# A nanobody against the strands and loops of a cupin domain

A surface made largely of glycine, alanine, serine and threonine gives a binder little to grip. The side chains are short, so much of what can be touched is backbone, and burying polar backbone costs hydrogen bonds to water. That was the problem at this site on a cupin domain-containing protein from Falsiroseomonas, where small residues lay alongside a pair of isoleucines and a pair of arginines.

Target sequence, possibly one domain of the full protein: MDRTAFEAALPRAGFTESVGQDLPAGDTTPEHSHNFDARLLILSGSLILESGGTRRSYGPGEVFEVPRDTPHAEIAGATGVSYIAGRRR

Starting nanobody (VHH): EVQLVESGGGLVQTGDSLRLSCAASGSSDPIKNAAWFRQAPGKQRELVARVTSSGSTGYADFAKVRFTISRDTAKQTVYLQMSSLRPEDTAVYYCAVDIAADVYWGQGTQVTVSS

Predicted complex (target, then binder):
Amino acid sequence: MDRTAFEAALPRAGFTESVGQDLPAGDTTPEHSHNFDARLLILSGSLILESGGTRRSYGPGEVFEVPRDTPHAEIAGATGVSYIAGRRR
Amino acid sequence: EVQLVESGGGLVQTGDSLRLSCAASGSSDPIKNAAWFRQAPGKQRELVARVTSSGSTGYADFAKVRFTISRDTAKQTVYLQMSSLRPEDTAVYYCAVDIAADVYWGQGTQVTVSS
């Protein structure tokens, strides 16, 4: 999915705010949860999502969600990661 | 168990060339994204070069004329060709690779460039 289409679809699905993030290789976000639903689009690099004892890798153009109150950790891949995250409260 | 073996470092003179290698073993999954980093004493680790799974490359400004990253998927190996080495290139060089849903880092190989 391209960035323009992703951002255009966010309000219709109730995602009313979004943020861009860049994480360098080796950067991690320890296990946490949030009180909003998140929908992410990977722009470049890769993000490894660790949740429920499993890991999944997401690359450019891939979209995924992290529901509210879901414990997860994030690991930037070997080339870092850039992404946009929509939030639905 | 995936293992990365880095090689090719050493002590060289200003103007010399070196080729660093980073070979992965212990997985049948291919290397996807890969990168080389370096860290000099007292400095933060910095990107040198990267190559994506699609083959696109990127370089730090100090590297883009003198260094070349490449990947040999058949050998599960990532290379950094360094030419025209300078004393300021002295650092420990690390490779990082994506394999499946994991990121692996090498232990580092020392490159020392004397005047």
């Amino acid at each position: 999915m391209d960035r323009t289409a992703f951002e255009a679809a966010l309000p219709r699905a109730g995602f009313t705010e979004s943020v861009g993030q860049d994480l360098p290789a080796g950067d991690t976000t320890p296990e946490h949860s949030h009180n909003f639903d998140a929908r992410l689009l990977i722009l470049s690099g890769s993000l490894i999502l660790e949740s429920g004892g499993t890991r999944r890798s997401y690359g450019p153009g891939e979209v995924f969600e992290v529901p509210r109150d879901t414990p997860h950790a994030e690991i930037a891949g070997a080339t870092g990661v850039s992404y946009i995250a929509g939030r639905r409260r | 168990e995936v293992q990365l073996v880095e090689s090719g470092g050493g002590l060289v003179q200003t103007g010399d060339s070196l080729r660093l290698s980073c070979a992965a073993s212990g997985s049948s999954d291919p290397i996807k994204n890969a990168a080389w980093f370096r860290q000099a004493p007292g400095k933060q680790r910095e990107l040198v070069a990267r190559v994506t799974s699609s083959g696109s490359t990127g370089y730090a400004d100090f590297a883009k004329v003198r260094f070349t990253i490449s990947r040999d998927t058949a050998k599960q190996t990532v290379y950094l060709q360094m030419s025209s080495l300078r004393p300021e290139d002295t650092a420990v060089y690390y490779c990082a690779v994506d394999i499946a849903a994991d990121v692996y880092w090498g232990q580092g190989t020392q490159v020392t460039v004397s005047s």

Residues are numbered sequentially along each chain, not by an antibody scheme. All structures were computed, and the effects of the edits were judged from calculated interface scores rather than experiments.

In the starting model, CDR3 made most of the contacts. Its D98 hydrogen-bonded to target S46 and the backbone of A78, while packing against G77 and A78. Binder A101 rested on target R55 and R56, D102 formed a salt bridge with R55, V103 lay against I48, G77 and A78, and A96 also met A78. Outside CDR3, binder N33 and R50 contacted target T79, framework F37 and W105 covered A25, and W105 reached G26 as well.

Each mutant was built on, and compared with, the best design so far, called the reference.

## CDR1 and CDR2 beside target T79

V51E was predicted to be tolerated, scoring about level with the starting design. This CDR2 position only grazed target T79, whether as valine or glutamate, so the new charge apparently had little to gain or disturb. The reference stayed unchanged.

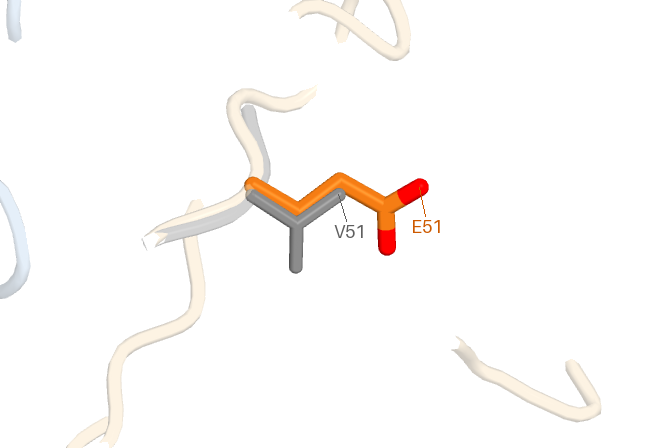
V51E, with no target residue near enough to draw; close-ups show the old side chain in gray, the new one in orange and target residues in blue. Only one of the repeated predictions is pictured each time, with dashes for its possible hydrogen bonds; the text goes by what most predictions agree on, which may be fewer bonds.

N33Y scored far below the reference. The CDR1 asparagine had packed against target T79, and with tyrosine the complex could not be modelled with confidence. A large ring may not fit where the short amide sat, although an uncertain model cannot establish a clash.

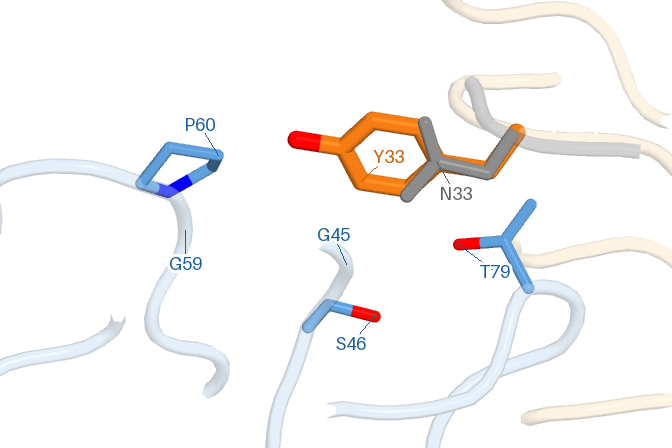
N33Y with target G45, S46, P60 and T79.

## CDR3 along target R55 and the G77–A78 loop

V97L/D102Y was favored by the calculation and became the reference. Binder position 97 remained at the fringe of target A78. At 102, the salt bridge to target R55 gave way to tyrosine packing against the same arginine, and the backbone of binder A101 gained a hydrogen bond to R55. Binder V103 lost its contact with target I48.

An exposed salt bridge competes with water and can be worth little, whereas an aromatic ring offers arginine a broad face to lie on. That makes the tyrosine a plausible source of the gain, but neither edit was tried alone on the starting design.

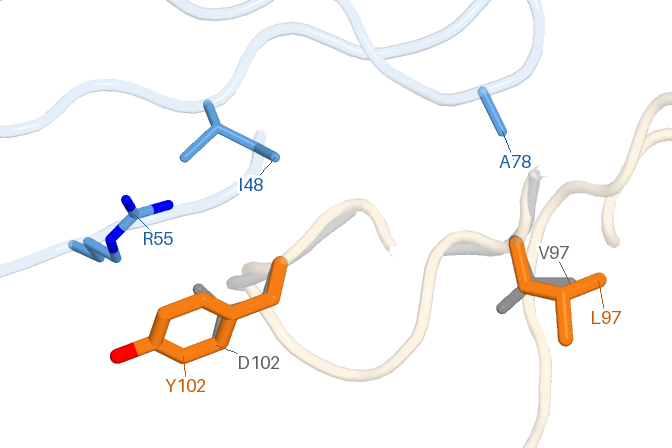
D102Y and V97L with target I48, R55 and A78.

For Y102E/V103Y, the predicted effect was strongly negative. Binder Y102 had lain against target R55 and V103 against G77 and A78, but the mutant had no reliable placement. Glutamate could in principle pair with the arginine, yet it removed the ring, while the other edit put a much bulkier group next to the target loop. Either could have been responsible.

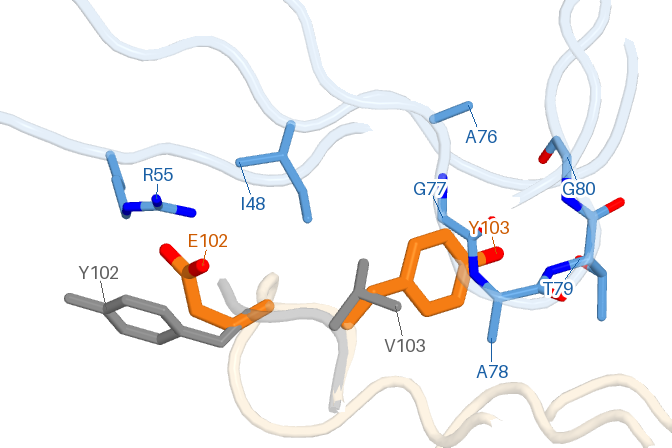
V103Y and Y102E, laid onto the reference pose, with target I48, R55, G77 and A78.

L97V/A100S/V103I scored below the reference. Binder positions 97 and 100 still only brushed target A78 and S57, respectively, and I103 packed against G77 and A78 as valine had. The contacts did not explain the decline, and the mutant was set aside.

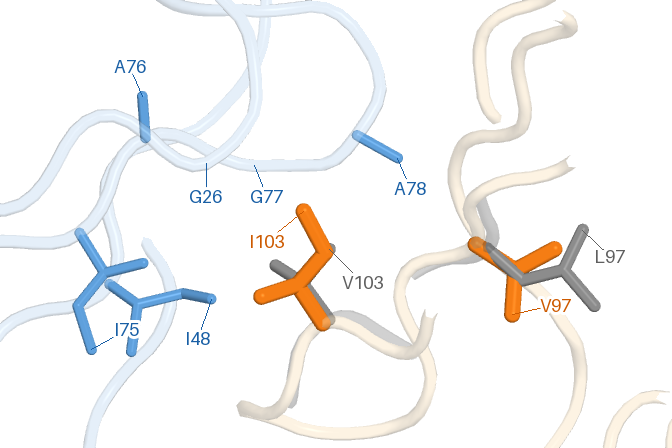
V103I and L97V with target I48, I75, G77 and A78.

The calculation heavily disfavored A34G/D98V and gave no dependable model of the complex. Binder A34 had been marginal to target A78 and T79, but D98 had supplied hydrogen bonds to S46 and the A78 backbone, which a valine side chain cannot make. Their loss is a reasonable explanation, though glycine at 34 might also have loosened the nanobody at the base of CDR1.

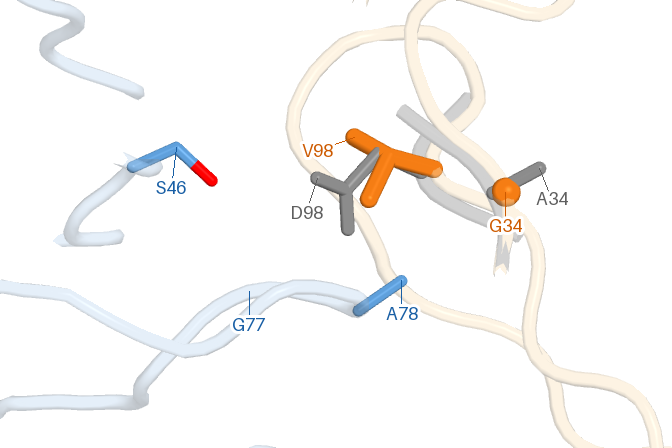
D98V and A34G, laid onto the reference pose, with target S46, G77 and A78.

V103S was predicted to be severely damaging. The binder's valine had covered target G77 and A78, and with serine the pose became uncertain. Because this was a single edit, it pointed directly at position 103. A small hydroxyl-bearing side chain probably cannot replace the nonpolar surface that valine laid against the loop.

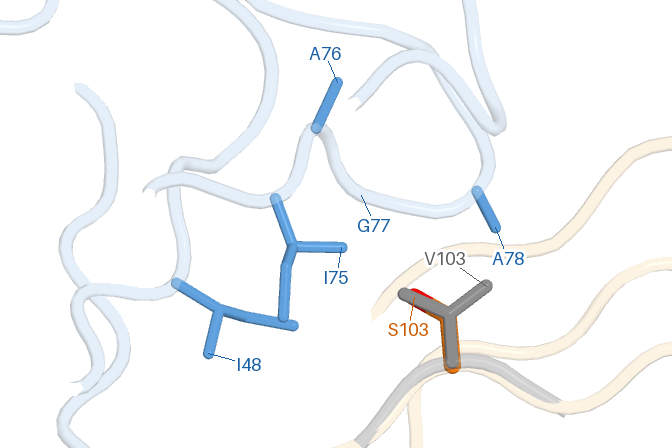
V103S, laid onto the reference pose, with target I48, I75, G77 and A78.

A34G/L97V/D98E also fell far below the reference, with no trustworthy pose. Binder residues 34 and 97 had made only glancing contacts. Glutamate kept the charge of D98 but added a methylene, which could carry the carboxylate past the position needed to bond with target S46 and A78. However, both substitutions at 98 came with A34G, so the aspartate's role was never isolated.

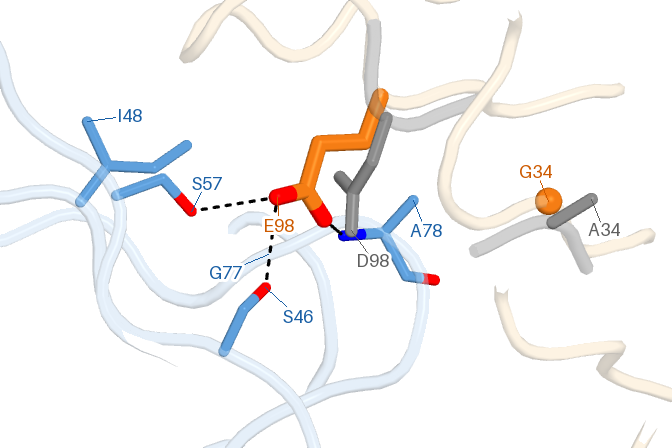
D98E and A34G with target S46, I48, G77 and A78.

The predicted effect of V103L was positive, and this mutant became the reference. Leucine packed against the same target residues as valine, G77 and A78, so the gain presumably lay in a closer fit. Leucine reaches farther and branches one carbon later, which may suit a loop with so little side-chain relief. Isoleucine, equal in size but branched like valine, had appeared in a lower-scoring mutant, though only alongside other edits.

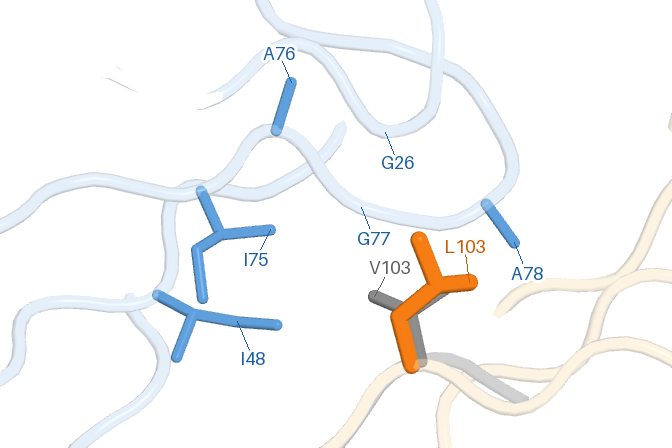
V103L with target G26, I48, I75, G77 and A78.

## The R55–S57 strand and neighboring contacts

A101I scored far below the new reference. The backbone hydrogen bond from binder 101 to target R55 survived, but the packing shifted from R55 and R56 to R55 and S57. The larger, branched side chain may have sat awkwardly against this strand, where a methyl group had sufficed. Adding hydrophobic bulk had helped at 103, but the lesson did not transfer to 101.

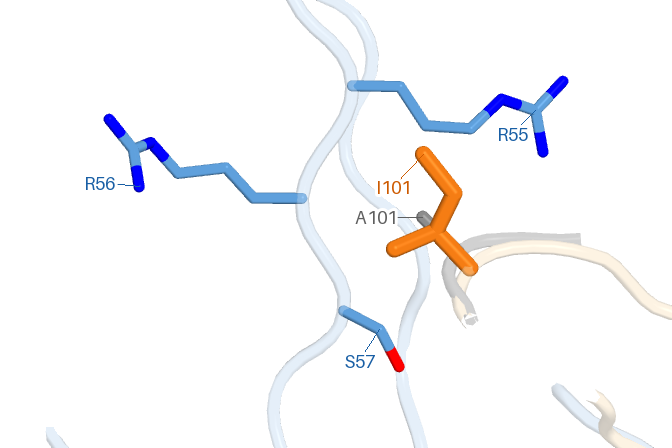
A101I with target R55, R56 and S57.

Y102S/L103V was strongly disfavored, and its binding mode could not be predicted confidently. It removed the ring from target R55 and shortened the side chain over G77 and A78. Valine at binder 103 had been compatible with a defined pose in earlier references, so suspicion fell more on the serine, or on weakening both contacts together.

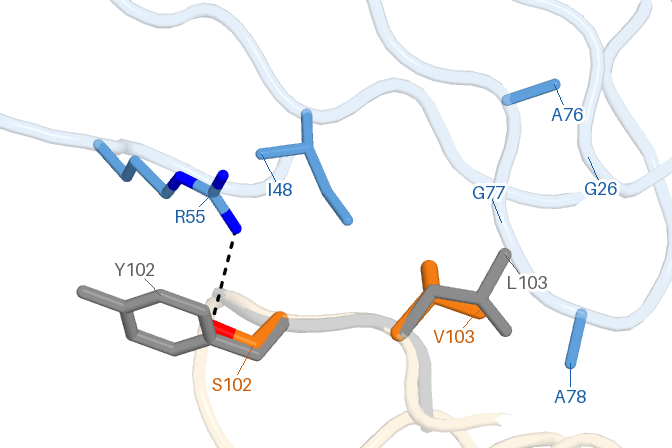
L103V and Y102S with target I48, R55, G77 and A78.

With K32Y/A101Y, the predicted effect was again large and negative, and the model was unreliable. Binder K32 had only skimmed target S57, whereas A101 had sat against R55 and R56. Crowding at 101 would agree with the isoleucine result, but the tyrosine in CDR1 could have contributed too.

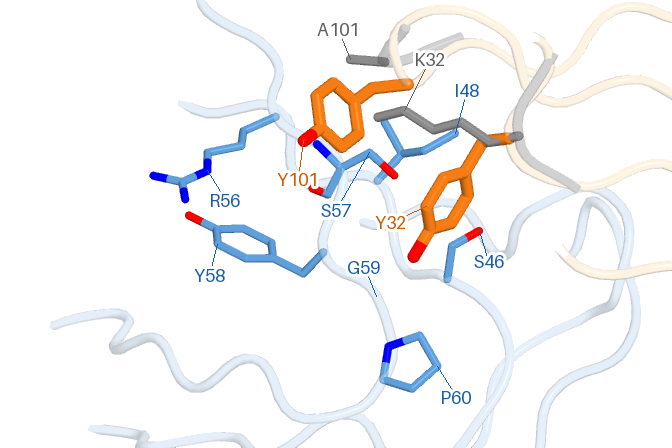
A101Y and K32Y, laid onto the reference pose, with target S46, R56, S57 and Y58.

N33L was predicted to be very damaging. The asparagine's packing against target T79 gave way to a complex with no well-defined pose. Leucine is much nearer to asparagine in size than tyrosine is, so bulk alone seemed an incomplete explanation for this position. Both results would fit a need for a compact, polar side chain at binder 33.

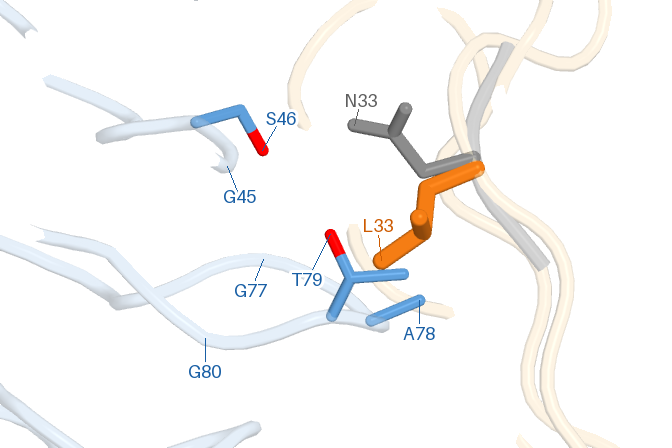
N33L, laid onto the reference pose, with target S46, G77, A78 and T79.

## CDR2 and the edges of the interface

K32G/G58D/A100G scored below the reference. Binder 32 lost its slight contact with target S57, 100 kept its own, and 58 had no consistent target contact before or after. Elsewhere, binder N33 gained a hydrogen bond to target S46, and R50 gained one to the T79 backbone. Those bonds were not enough to improve the prediction. The new glycines may have made the loops more flexible, but the contacts themselves did not account for the loss.

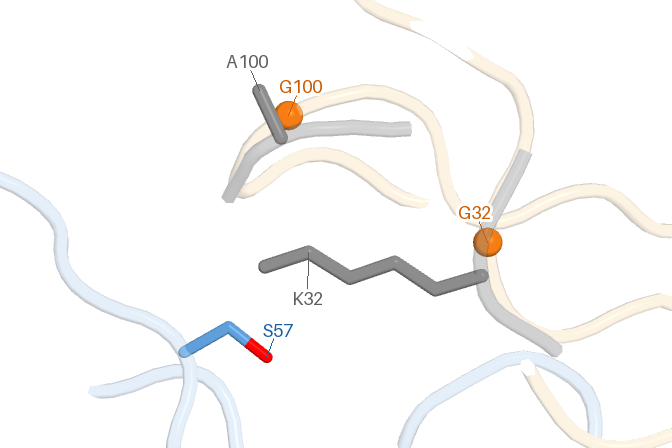
A100G and K32G with target S57.

Y102S on its own came out far below the reference. Where tyrosine had packed against target R55, serine only grazed R55 and I48, and the backbone hydrogen bond from binder A101 to R55 disappeared. That bond had arrived with the tyrosine and now left with it, suggesting that the ring helped hold the arginine and the CDR3 backbone together. This edit could also explain much of the Y102S/L103V result.

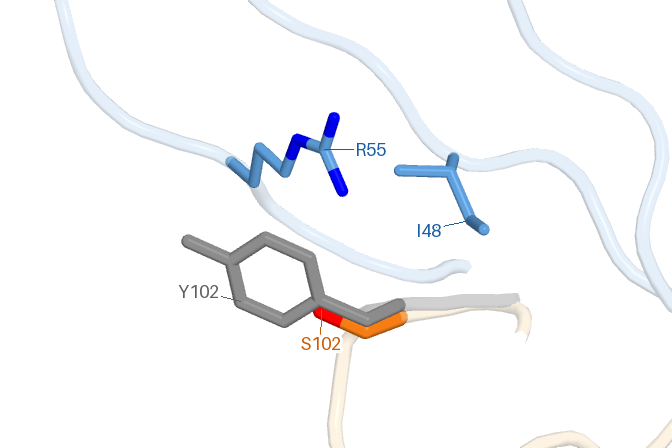
Y102S with target I48 and R55.

A101S/Y102V/L103P was predicted to be highly damaging, leaving the placement of the nanobody in doubt. It altered the whole binder segment that had lain against target R55, R56, G77 and A78. The ring was gone, the alanine became polar, and proline constrained the backbone in place of leucine. No single cause could be assigned.

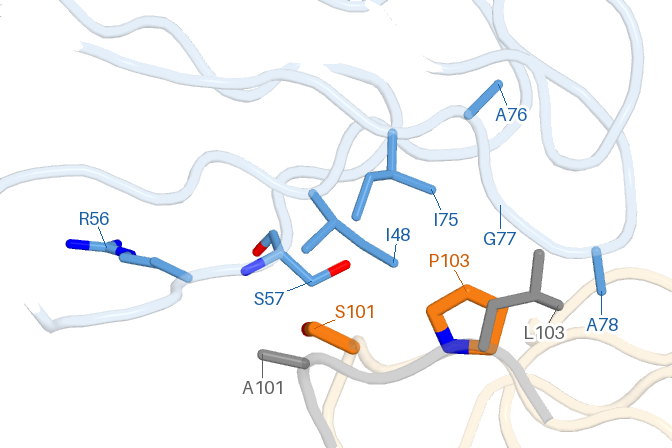
L103P and A101S, laid onto the reference pose, with target I48, R56, G77 and A78.

V51E/T52D/S53A was predicted to be advantageous and became the reference. Binder E51 remained at the margin of target T79, and positions 52 and 53 made no persistent target contact in either design. Direct contacts therefore offered no explanation. The added negative charge might complement the target's arginines at a distance, or CDR2 might have adjusted its shape. V51E alone had been neutral in the starting design, which hinted at a role for the other edits or for the combination.

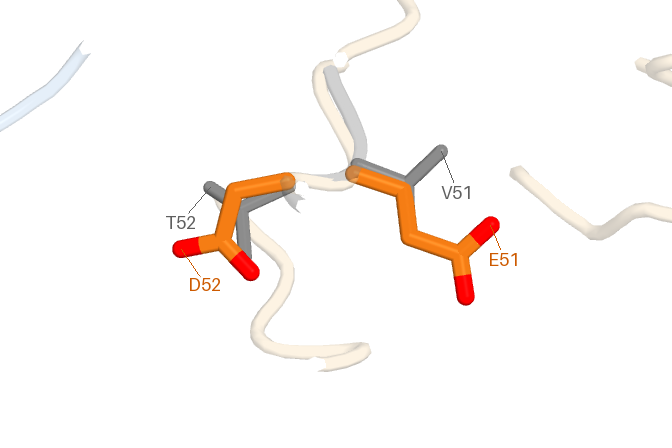
V51E and T52D, with no target residue near enough to draw.

## What the target wants from a binder

The best design overall carried V51E/T52D/S53A/V97L/D102Y/V103L. It scored far above the starting nanobody and had a confidently predicted interface, although whether it really binds is unknown.

Final sequence: EVQLVESGGGLVQTGDSLRLSCAASGSSDPIKNAAWFRQAPGKQRELVAREDASGSTGYADFAKVRFTISRDTAKQTVYLQMSSLRPEDTAVYYCALDIAAYLYWGQGTQVTVSS

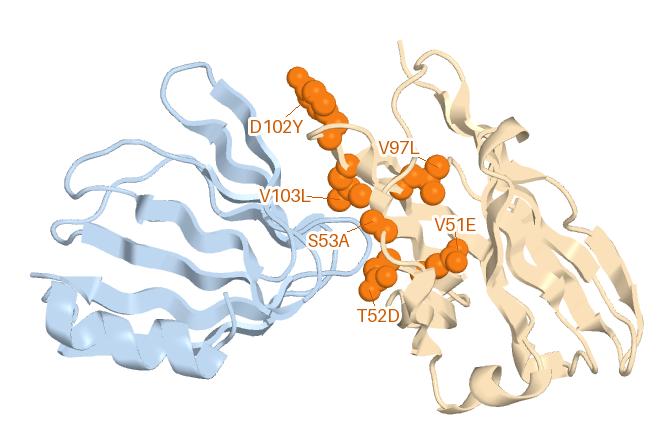
The final complex, with the target in pale blue, the binder in pale orange and side chains that differ from the start as orange spheres.

The predictions favored a closely fitted CDR3 spanning target R55 and the G77–A78 loop. The clearest preferences were for tyrosine at binder 102 to pack on the arginine, a small alanine at 101 with its backbone bonded to that same residue, and leucine at 103 to cover the loop. Aspartate at 98, bonded to target S46 and the A78 backbone, looked worth keeping, though it was only changed in company with other edits.

Around this core, the calculations favored the compact, polar N33 against target T79. Binder R50 on T79, A96 on A78, and F37 and W105 on A25 completed the interface but were never varied. CDR2 positions 51 to 53 accepted a more acidic sequence without making new contacts.

The changes to avoid, according to the predictions, were added bulk at binder 101, serine at 102 or 103, and leucine or tyrosine at 33. Neither a salt bridge nor extra hydrogen bonds guaranteed a better score, and larger nonpolar side chains appeared to help only where the target's shape could accommodate them.